Fitting an antibody to a Planctomycetaceae protein

The surface this antibody covers is a patch of beta strands and the loops around them, a mix of hydrophobic, polar and charged side chains. It belongs to a carboxypeptidase regulatory-like domain-containing protein from Planctomycetaceae.

Target sequence: MIHTLRCTILLTVTSLLAGCGSGDSVQLYQYSGTVTFEGQPVVYGQVEFLPDVEKGNDGPRGVAEIIDGKYDTSANGGRGFIGGAAILKITALKQRPPEVADETQEVPPVESICVAFPMEMSLEEKSTTIDLKIPVEADGYNGFKAQASSSRDP

Starting antibody Fv: VH: QVQLQQSGAEVKKPGESLKISCEASGYSDKDLAMGWVRQMPGKGLEWMGIINIEDGATRYSPPFQGQVTITADRSITTAYLEWSSLKASDTAMYYCARVISQLFGTFIGPWGQGTLVTVSS VL: DIQMTQSPDSLAVSLGERATINCESSQTIFEFVVGRDRIAWYQQKPGQPPKLLISWVTNLKSGVPDRFSGSGSGTSFTLTISSLQAEDVAVYYCQQAIDEDSTFGQGTRLEIK

Structure prediction before any mutation:
């Protein structure tokens, strides 16, 4: 009686456990920390985590919102990252954008420190705290160069 | 208002160099960013890269990095797309279009009329 | 690299009927700093350059007829033409604009049935 029931339940439990195990085909780790520029917390922005394909890495893009100098890929709409060789892209704004964007505008007008500034690093393949210091050279970066005109960055 | 005029169609042989142009007119103020899009015969659209006309800064889609060169002449508000050695697989229609300079990727228009490049022996 | 997959590849719709074109991204394409999914829709009529119809999922470009609308979130997005007109015969492309190697869907050819 008990042996027969355990064999049947074991098959069901084994199938359930195998299903749960197979759900983790891509292992993502969670990264969190601070984001500062010239010693000051970044008011708002995002951190993107891209695999450095030139160093043999691949996988999905990770992302985290920056709020008052802090980011966490496990929070509120974020996505973790596979770890390893990475290019982080940091967008750092001087103020929070308005909650309701004008539907006729293609790009909300918000003053920035930098837009998508690349930082190369190697990330541990485990959930880790990493503090990010945006270098002075990033001031004015708009995806083309490390320094941009004052018309784009205050 | 901005208008984009592209150079005329080209018929080339493999191994030849080529430089096609996209001239903006009606430009009246800010930094102008332009991008290039390839459309091979019977195929869809491929993002190639973008350039800020004012300072010549560029950004390429990875498949096109090192395969073409995007340049600009600020004095005549013109962007260029250049091959040092054409291949038959470069046969395509090439469009230029204005992009959103603050956050890249969206081709808001206007678009140029297209430049057909044919590479055959 | 983010893949954009459109469906169907081609679609025939009677004049005045609804046309629906779907676009699926291989990953999320949300950008926090604009608060929007970074997806755009383009129309390319025969023999013409493409033109932007919609940006950021739902933002209709000025001059585009209001029979065009966009919707979706996450990884699944839709372009809808509420009442097809003869001038809507074109190829339609979705595009994600969040990755450095921004990609277009393969296109959907729309024809009159």
């Amino acid at each position: 009686m008990i042996h027969t029931l355990r064999c049947t339940i074991l098959l069901t439990v084994t199938s359930l456990l195998a299903g749960c195990g197979s759900g983790d085909s891509v292992q993502l780790y969670q990264y969190s920390g601070t984001v500062t520029f010239e010693g000051q917390p970044v008011v708002y922005g995002q951190v993107e985590f891209l695999p450095d394909v030139e160093k043999g890495n691949d996988g999905p893009r990770g992302v985290a919102e920056i709020i008052d100098g802090k980011y966490d890929t496990s929070a509120n709409g974020g996505r973790g990252f596979i770890g390893g060789a990475a290019i982080l892209k940091i967008t750092a704004l001087k103020q929070r954008p308005p909650e309701v964007a004008d539907e006729t505008q293609e790009v909300p007008p918000v003053e920035s420190i930098c837009v998508a500034f690349p930082m190369e690093m190697s990330l541990e393949e485990k959930s880790t705290t990493i503090d990010l210091k945006i270098p002075v050279e990033a001031d004015g970066y708009n995806g083309f160069k490390a320094q941009a005109s004052s018309s784009r960055d205050p | 208002q901005v208008q984009l005029q592209q150079s005329g169609a080209e018929v080339k042989k493999p191994g030849e160099s080529l430089k096609i142009s996209c001239e903006a007119s009606g430009y009246s103020d800010k930094d102008l960013a332009m991008g290039w899009v390839r459309q091979m015969p019977g195929k869809g659209l491929e993002w190639m890269g973008i350039i800020n006309i004012e300072d010549g800064a560029t950004r390429y889609s990875p498949p096109f990095q090192g395969q073409v060169t995007i340049t600009a002449d600020r004095s005549i508000t013109t962007a260029y797309l250049e091959w040092s050695s054409l291949k038959a697989s470069d046969t395509a229609m090439y469009y230029c279009a204005r992009v959103i300079s603050q956050l890249f990727g969206t081709f808001i228009g206007p678009w140029g009329q297209g430049t057909l490049v044919t590479v055959s022996s | 690299d983010i893949q954009m997959t459109q469906s169907p590849d081609s679609l025939a719709v009677s004049l005045g009927e609804r046309a629906t074109i779907n676009c699926e991204s291989s990953q999320t394409i949300f950008e926090f700093v604009v608060g929007r999914d970074r997806i755009a829709w383009y129309q390319q009529k025969p023999g013409q350059p493409p033109k932007l119809l919609i940006s950021w999922v739902t933002n209709l470009k000025s001059g585009v007829p209001d029979r065009f609308s966009g919707s979706g979130s996450g990884t699944s997005f839709t372009l809808t033409i509420s009442s097809l007109q003869a001038e809507d015969v074109a190829v339609y492309y979705c595009q994600q604009a969040i990755d450095e190697d921004s990609t277009f869907g393969q296109g959907t050819r729309l024809e009159i049935k």

Every verdict on binding here, like every structure, comes from prediction rather than measurement. Numbering runs sequentially along each chain, not by an antibody scheme. Antibody residues are marked VH or VL, and all others are the target's. Each design makes one change to the parent, the best design so far.

Q: What happens with VL F32H, in CDR-L1?

A: It is a much poorer predicted binder. In the parent, VL Phe32 nestles against Gln46, Val63, Ala64, Glu65 and Gly77, and its backbone hydrogen-bonds to Gln46. With histidine, the complex cannot be modelled reliably. A smaller, more polar ring probably suits this partly hydrophobic patch less well.

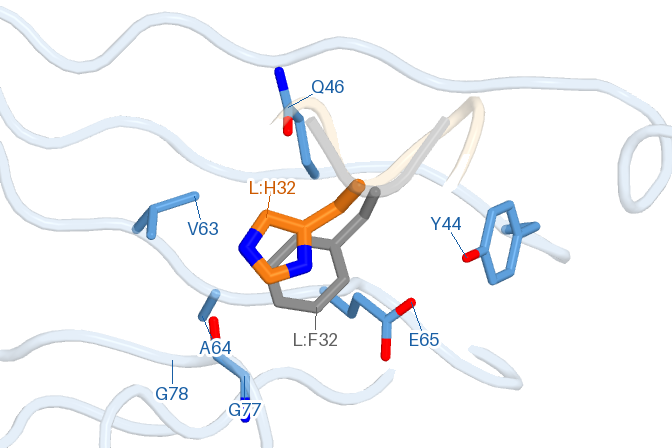
VL F32H, with the old side chain in gray, the new one in orange and target residues, including Gln46, Val63 and Glu65, in blue. Dashes in these pictures mark polar contacts in a single prediction; only those that persist from model to model count as bonds in the text.

Q: How does asparagine fare there, in VL F32N?

A: The design ranks far lower. No dependable pose emerges, so there are no new contacts to inspect. Asparagine's short amide can hydrogen-bond, but presumably cannot replace a broad nonpolar face against Val63 and Ala64.

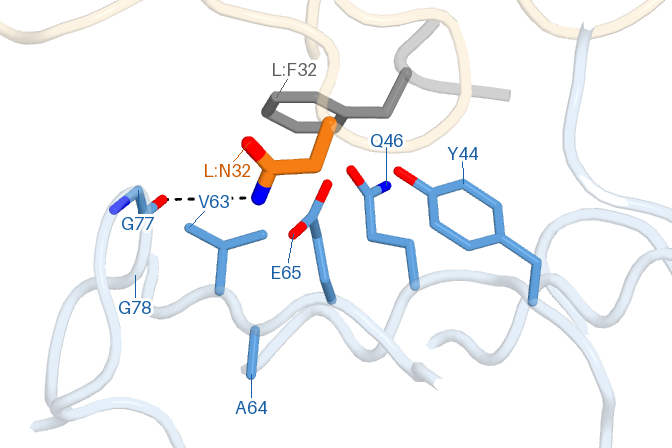
VL F32N beside target Gln46, Val63, Ala64 and Glu65.

Q: What about a small side chain, with VL F32S?

A: This is a large predicted loss, and the binding geometry is uncertain. Serine has the same backbone atoms to offer Gln46, which suggests that they are not enough without the ring's packing.

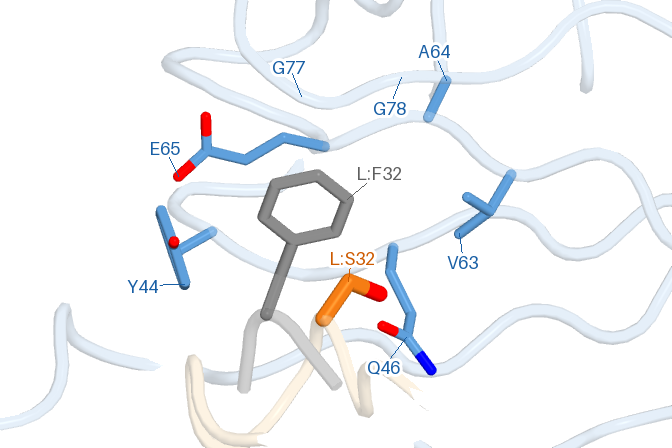
VL F32S laid onto the parent's pose, near target Gln46, Val63 and Gly77.

Q: One residue along, what does VL V33H do?

A: It ranks far below the parent. VL Val33 sits against the target's strands at Gly45, Gln46, Thr91 and Leu93, whereas the histidine design has no trustworthy placement. A bulkier, polar ring may be hard to accommodate where a compact hydrophobic branch fits.

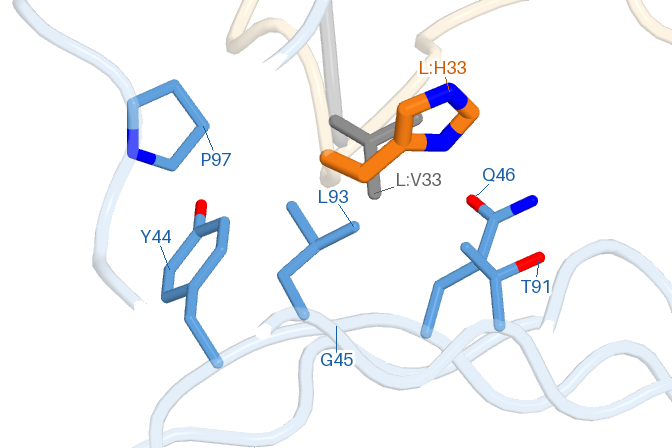
VL V33H among target Gly45, Gln46, Thr91 and Leu93.

Q: How does a larger aromatic, VL F32W, compare?

A: Predicted binding is much poorer. Tryptophan offers ample ring surface, yet no convincing complex replaces the parent's fit between Gln46 and Gly77. Aromatic character alone seems insufficient, and the double ring may be too big.

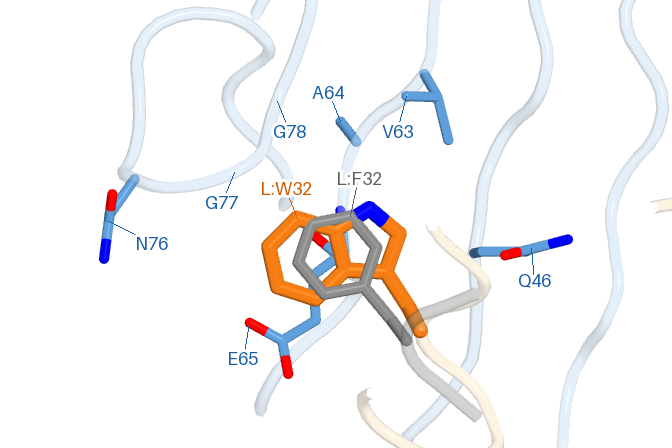
VL F32W with target Gln46, Val63, Glu65 and Gly77.

Q: And a branched hydrophobic residue, VL F32V?

A: The result is a large predicted loss, with no reliable structure to read. Valine is nonpolar but short, and probably cannot span the patch that phenylalanine covers.

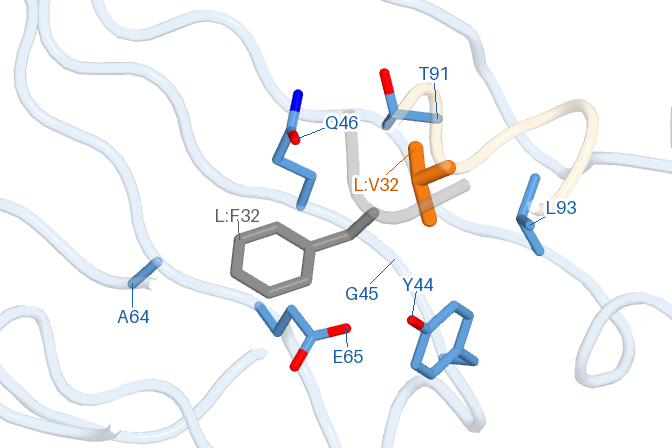
VL F32V near target Tyr44, Gln46, Ala64 and Glu65.

Q: Over in CDR-L2, what comes of VL N59Y?

A: It is a better predicted binder and becomes the parent. VL Asn59 only grazes Glu103 and Gln105. Tyrosine lies along Thr104, Gln105 and Glu106 and hydrogen-bonds to Glu106, so its longer reach and polar tip plausibly suit this acidic loop. The antibody also shifts, bringing VL Arg36 against Val107 and breaking the hydrogen bond from VL Glu31 to Gln46.

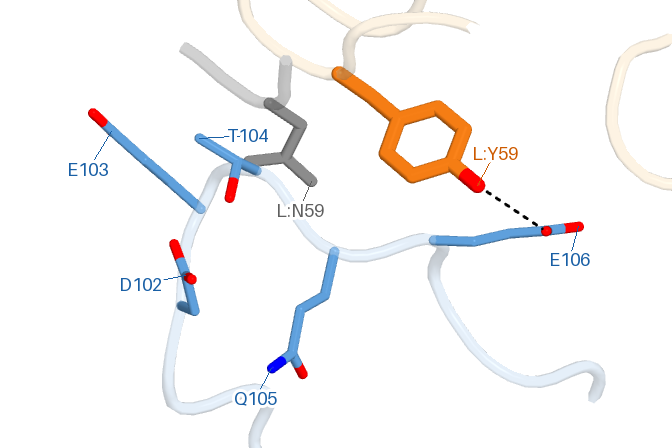
VL N59Y beside target residues Asp102 to Glu106.

Q: What is the effect of trimming a side chain with VL V33A?

A: The design ranks far lower than its parent. Of valine's four partners, alanine keeps only Thr91. The pose moves, and VL Arg36 loses its hold on Glu103 and Gln105, although VL Trp56 gains contact with Glu103. Taken with the histidine result, this suggests a site that needs filling by something nonpolar and about valine's size.

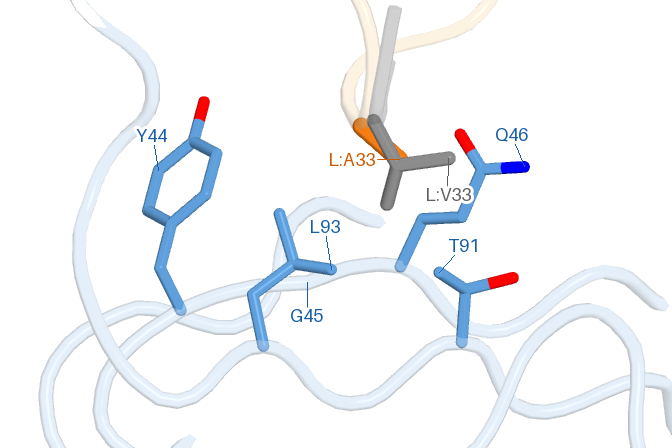
VL V33A with target Gly45, Gln46, Thr91 and Leu93.

Q: What does VH Q102F do in CDR-H3?

A: It brings a large predicted loss. Glutamine rests on Pro109, while phenylalanine meets Gly143 and Phe144 in a shifted pose. VH Phe104 loses Phe144, and VL Arg36 no longer leans on Glu103. The new ring may simply displace an existing one, but packing on Val115 and hydrogen bonds to Tyr44 and Gln46 are also gained, so the contacts do not explain the size of the drop.

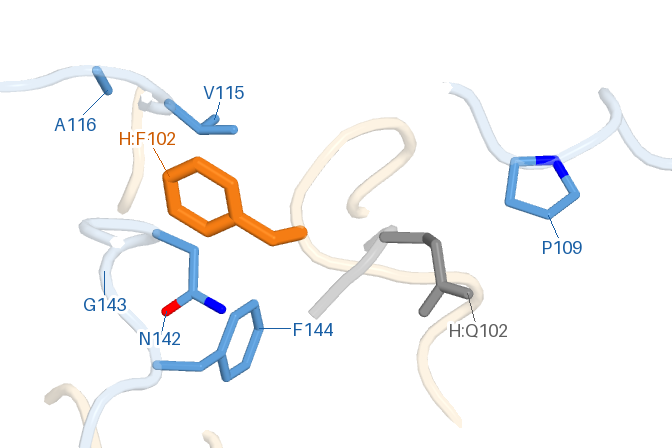
VH Q102F with target Pro109, Val115, Gly143 and Phe144.

Q: Back in CDR-L1, how does VL F30L fare?

A: This is a much poorer predicted binder. VL Phe30 hydrogen-bonds through its backbone to Arg61, while leucine merely brushes Arg61 and Gly77. As the antibody moves, VH Phe104 leaves Phe144 and VL Trp56 leaves Glu106 and Val107. The ring may help hold its own loop in shape.

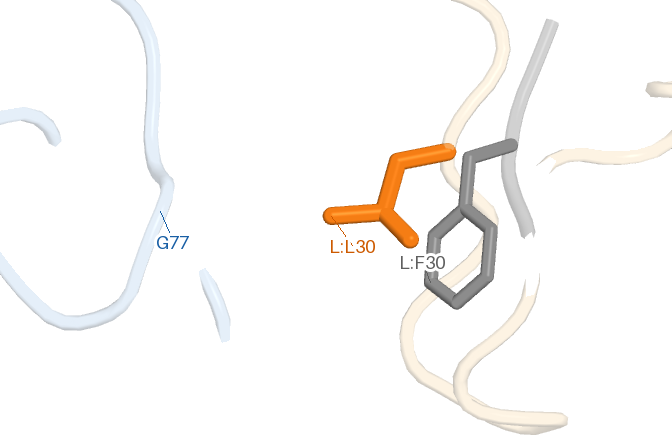
VL F30L near target Gly77.

Q: What about the same swap two residues on, VL F32L?

A: It ranks far lower, and its placement on the target is unresolved. Leucine keeps much of phenylalanine's hydrophobic bulk but is not flat, so shape seems to matter against Gln46, Val63 and their neighbours.

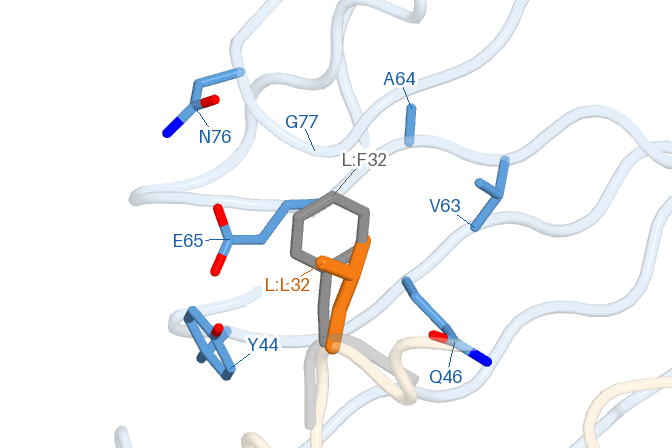
VL F32L beside target Gln46, Val63, Ala64 and Glu65.

Q: How does a positive charge, VL F32K, play out?

A: A large predicted loss follows. Lysine could in principle pair with Glu65, but no credible pose shows it doing so. A flexible, charged chain is probably a poor substitute for the ring against Val63 and Ala64.

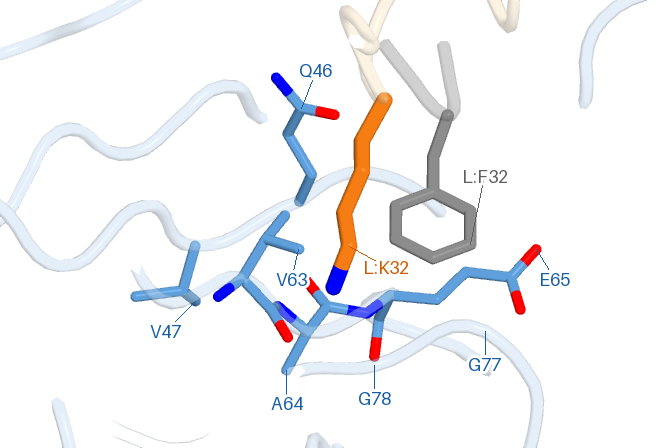
VL F32K laid onto the parent's pose, near target Gln46, Val63 and Glu65.

Q: In CDR-H1, what follows from VH A33V?

A: The design ranks lower. VH Ala33 touches Phe144 in the parent, but valine makes no consistent target contact. In the altered pose, VH Arg59 picks up Phe144 while VL Arg36 lets go of Glu103 and Gln105. The added bulk may nudge the target away from this spot.

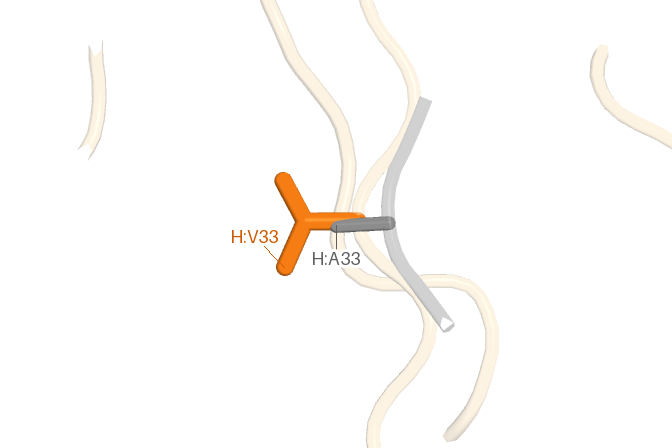
VH A33V, with the parent laid onto the new pose and no target residue close enough to draw.

Q: What happens when VL E100N removes a charge from CDR-L3?

A: It gives a predicted gain and is carried forward. VL Glu100 forms a salt bridge with Lys89, whereas asparagine only skims Val115 and Asn142. The antibody resettles: VH Arg59 meets Phe144, VH Thr106 meets Glu103, and VL Gln27 hydrogen-bonds to the backbone of Gly59, while VL Arg36 loses Glu103 and Gln105. The local contacts do not explain the gain, which may come from this wider rearrangement.

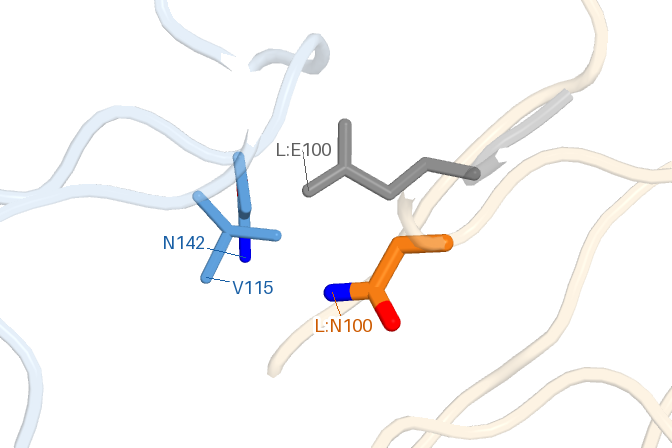
VL E100N, with the parent laid onto the new pose, near target Val115 and Asn142.

Q: How does VL Y59R fare beside the target's acidic loop?

A: It is a much poorer predicted binder. In this parent, VL Tyr59 lies against Ala101 and Asp102. Arginine instead forms a salt bridge with Glu106, and the pose changes. VH Ser101 reaches Phe144 and VL Ile98 reaches Arg61, but the contacts just gained by VH Arg59, VH Thr106 and VL Gln27 disappear. Charge pairing apparently does not make up for the fit that tyrosine allows.

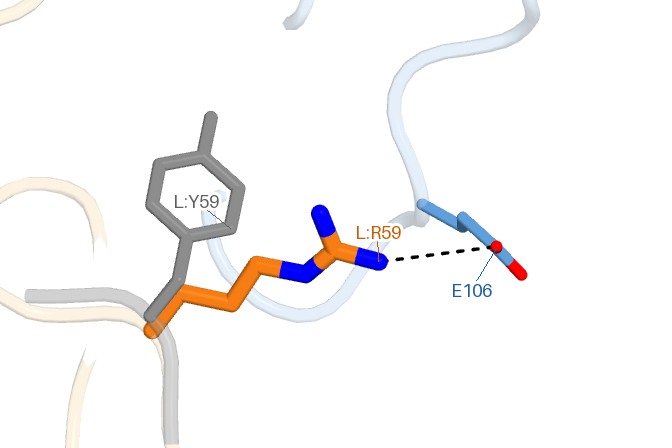
VL Y59R, with the parent laid onto the new pose, beside target Glu106.

The best design carries VL N59Y and VL E100N. It is a much better predicted binder than the start, and its interface is modelled with confidence.

Final sequence: VH: QVQLQQSGAEVKKPGESLKISCEASGYSDKDLAMGWVRQMPGKGLEWMGIINIEDGATRYSPPFQGQVTITADRSITTAYLEWSSLKASDTAMYYCARVISQLFGTFIGPWGQGTLVTVSS VL: DIQMTQSPDSLAVSLGERATINCESSQTIFEFVVGRDRIAWYQQKPGQPPKLLISWVTYLKSGVPDRFSGSGSGTSFTLTISSLQAEDVAVYYCQQAIDNDSTFGQGTRLEIK

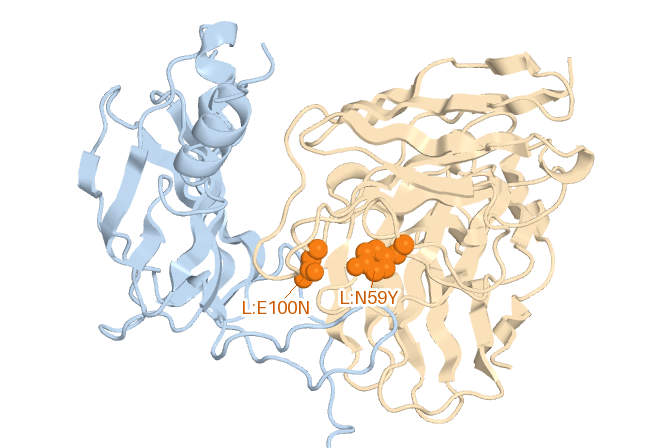
The whole final complex, with the target in pale blue, the antibody in pale orange and the side chains changed by VL N59Y and VL E100N as orange spheres.

Against this target, the predictions favor a closely fitted CDR-L1 on the strands. VL position 32 wants phenylalanine against Gln46, Val63, Ala64, Glu65 and Gly77: the smaller, larger, aliphatic and charged replacements tried all rank far lower. VL position 33 prefers compact, hydrophobic valine by Thr91 and Leu93, and VL position 30 prefers phenylalanine to leucine.

Around that core, they favor tyrosine at VL position 59, which joins VL Trp56 and VH Thr106 on the loop from Val100 to Glu103, and neutral asparagine over glutamate at VL position 100. Near Phe144, which VH Ala57 and VH Arg59 cover, they argue against the extra bulk of VH A33V and VH Q102F. They also caution against choosing a residue for its salt bridge alone, since at both VL positions 59 and 100 the highest-ranking side chain is uncharged.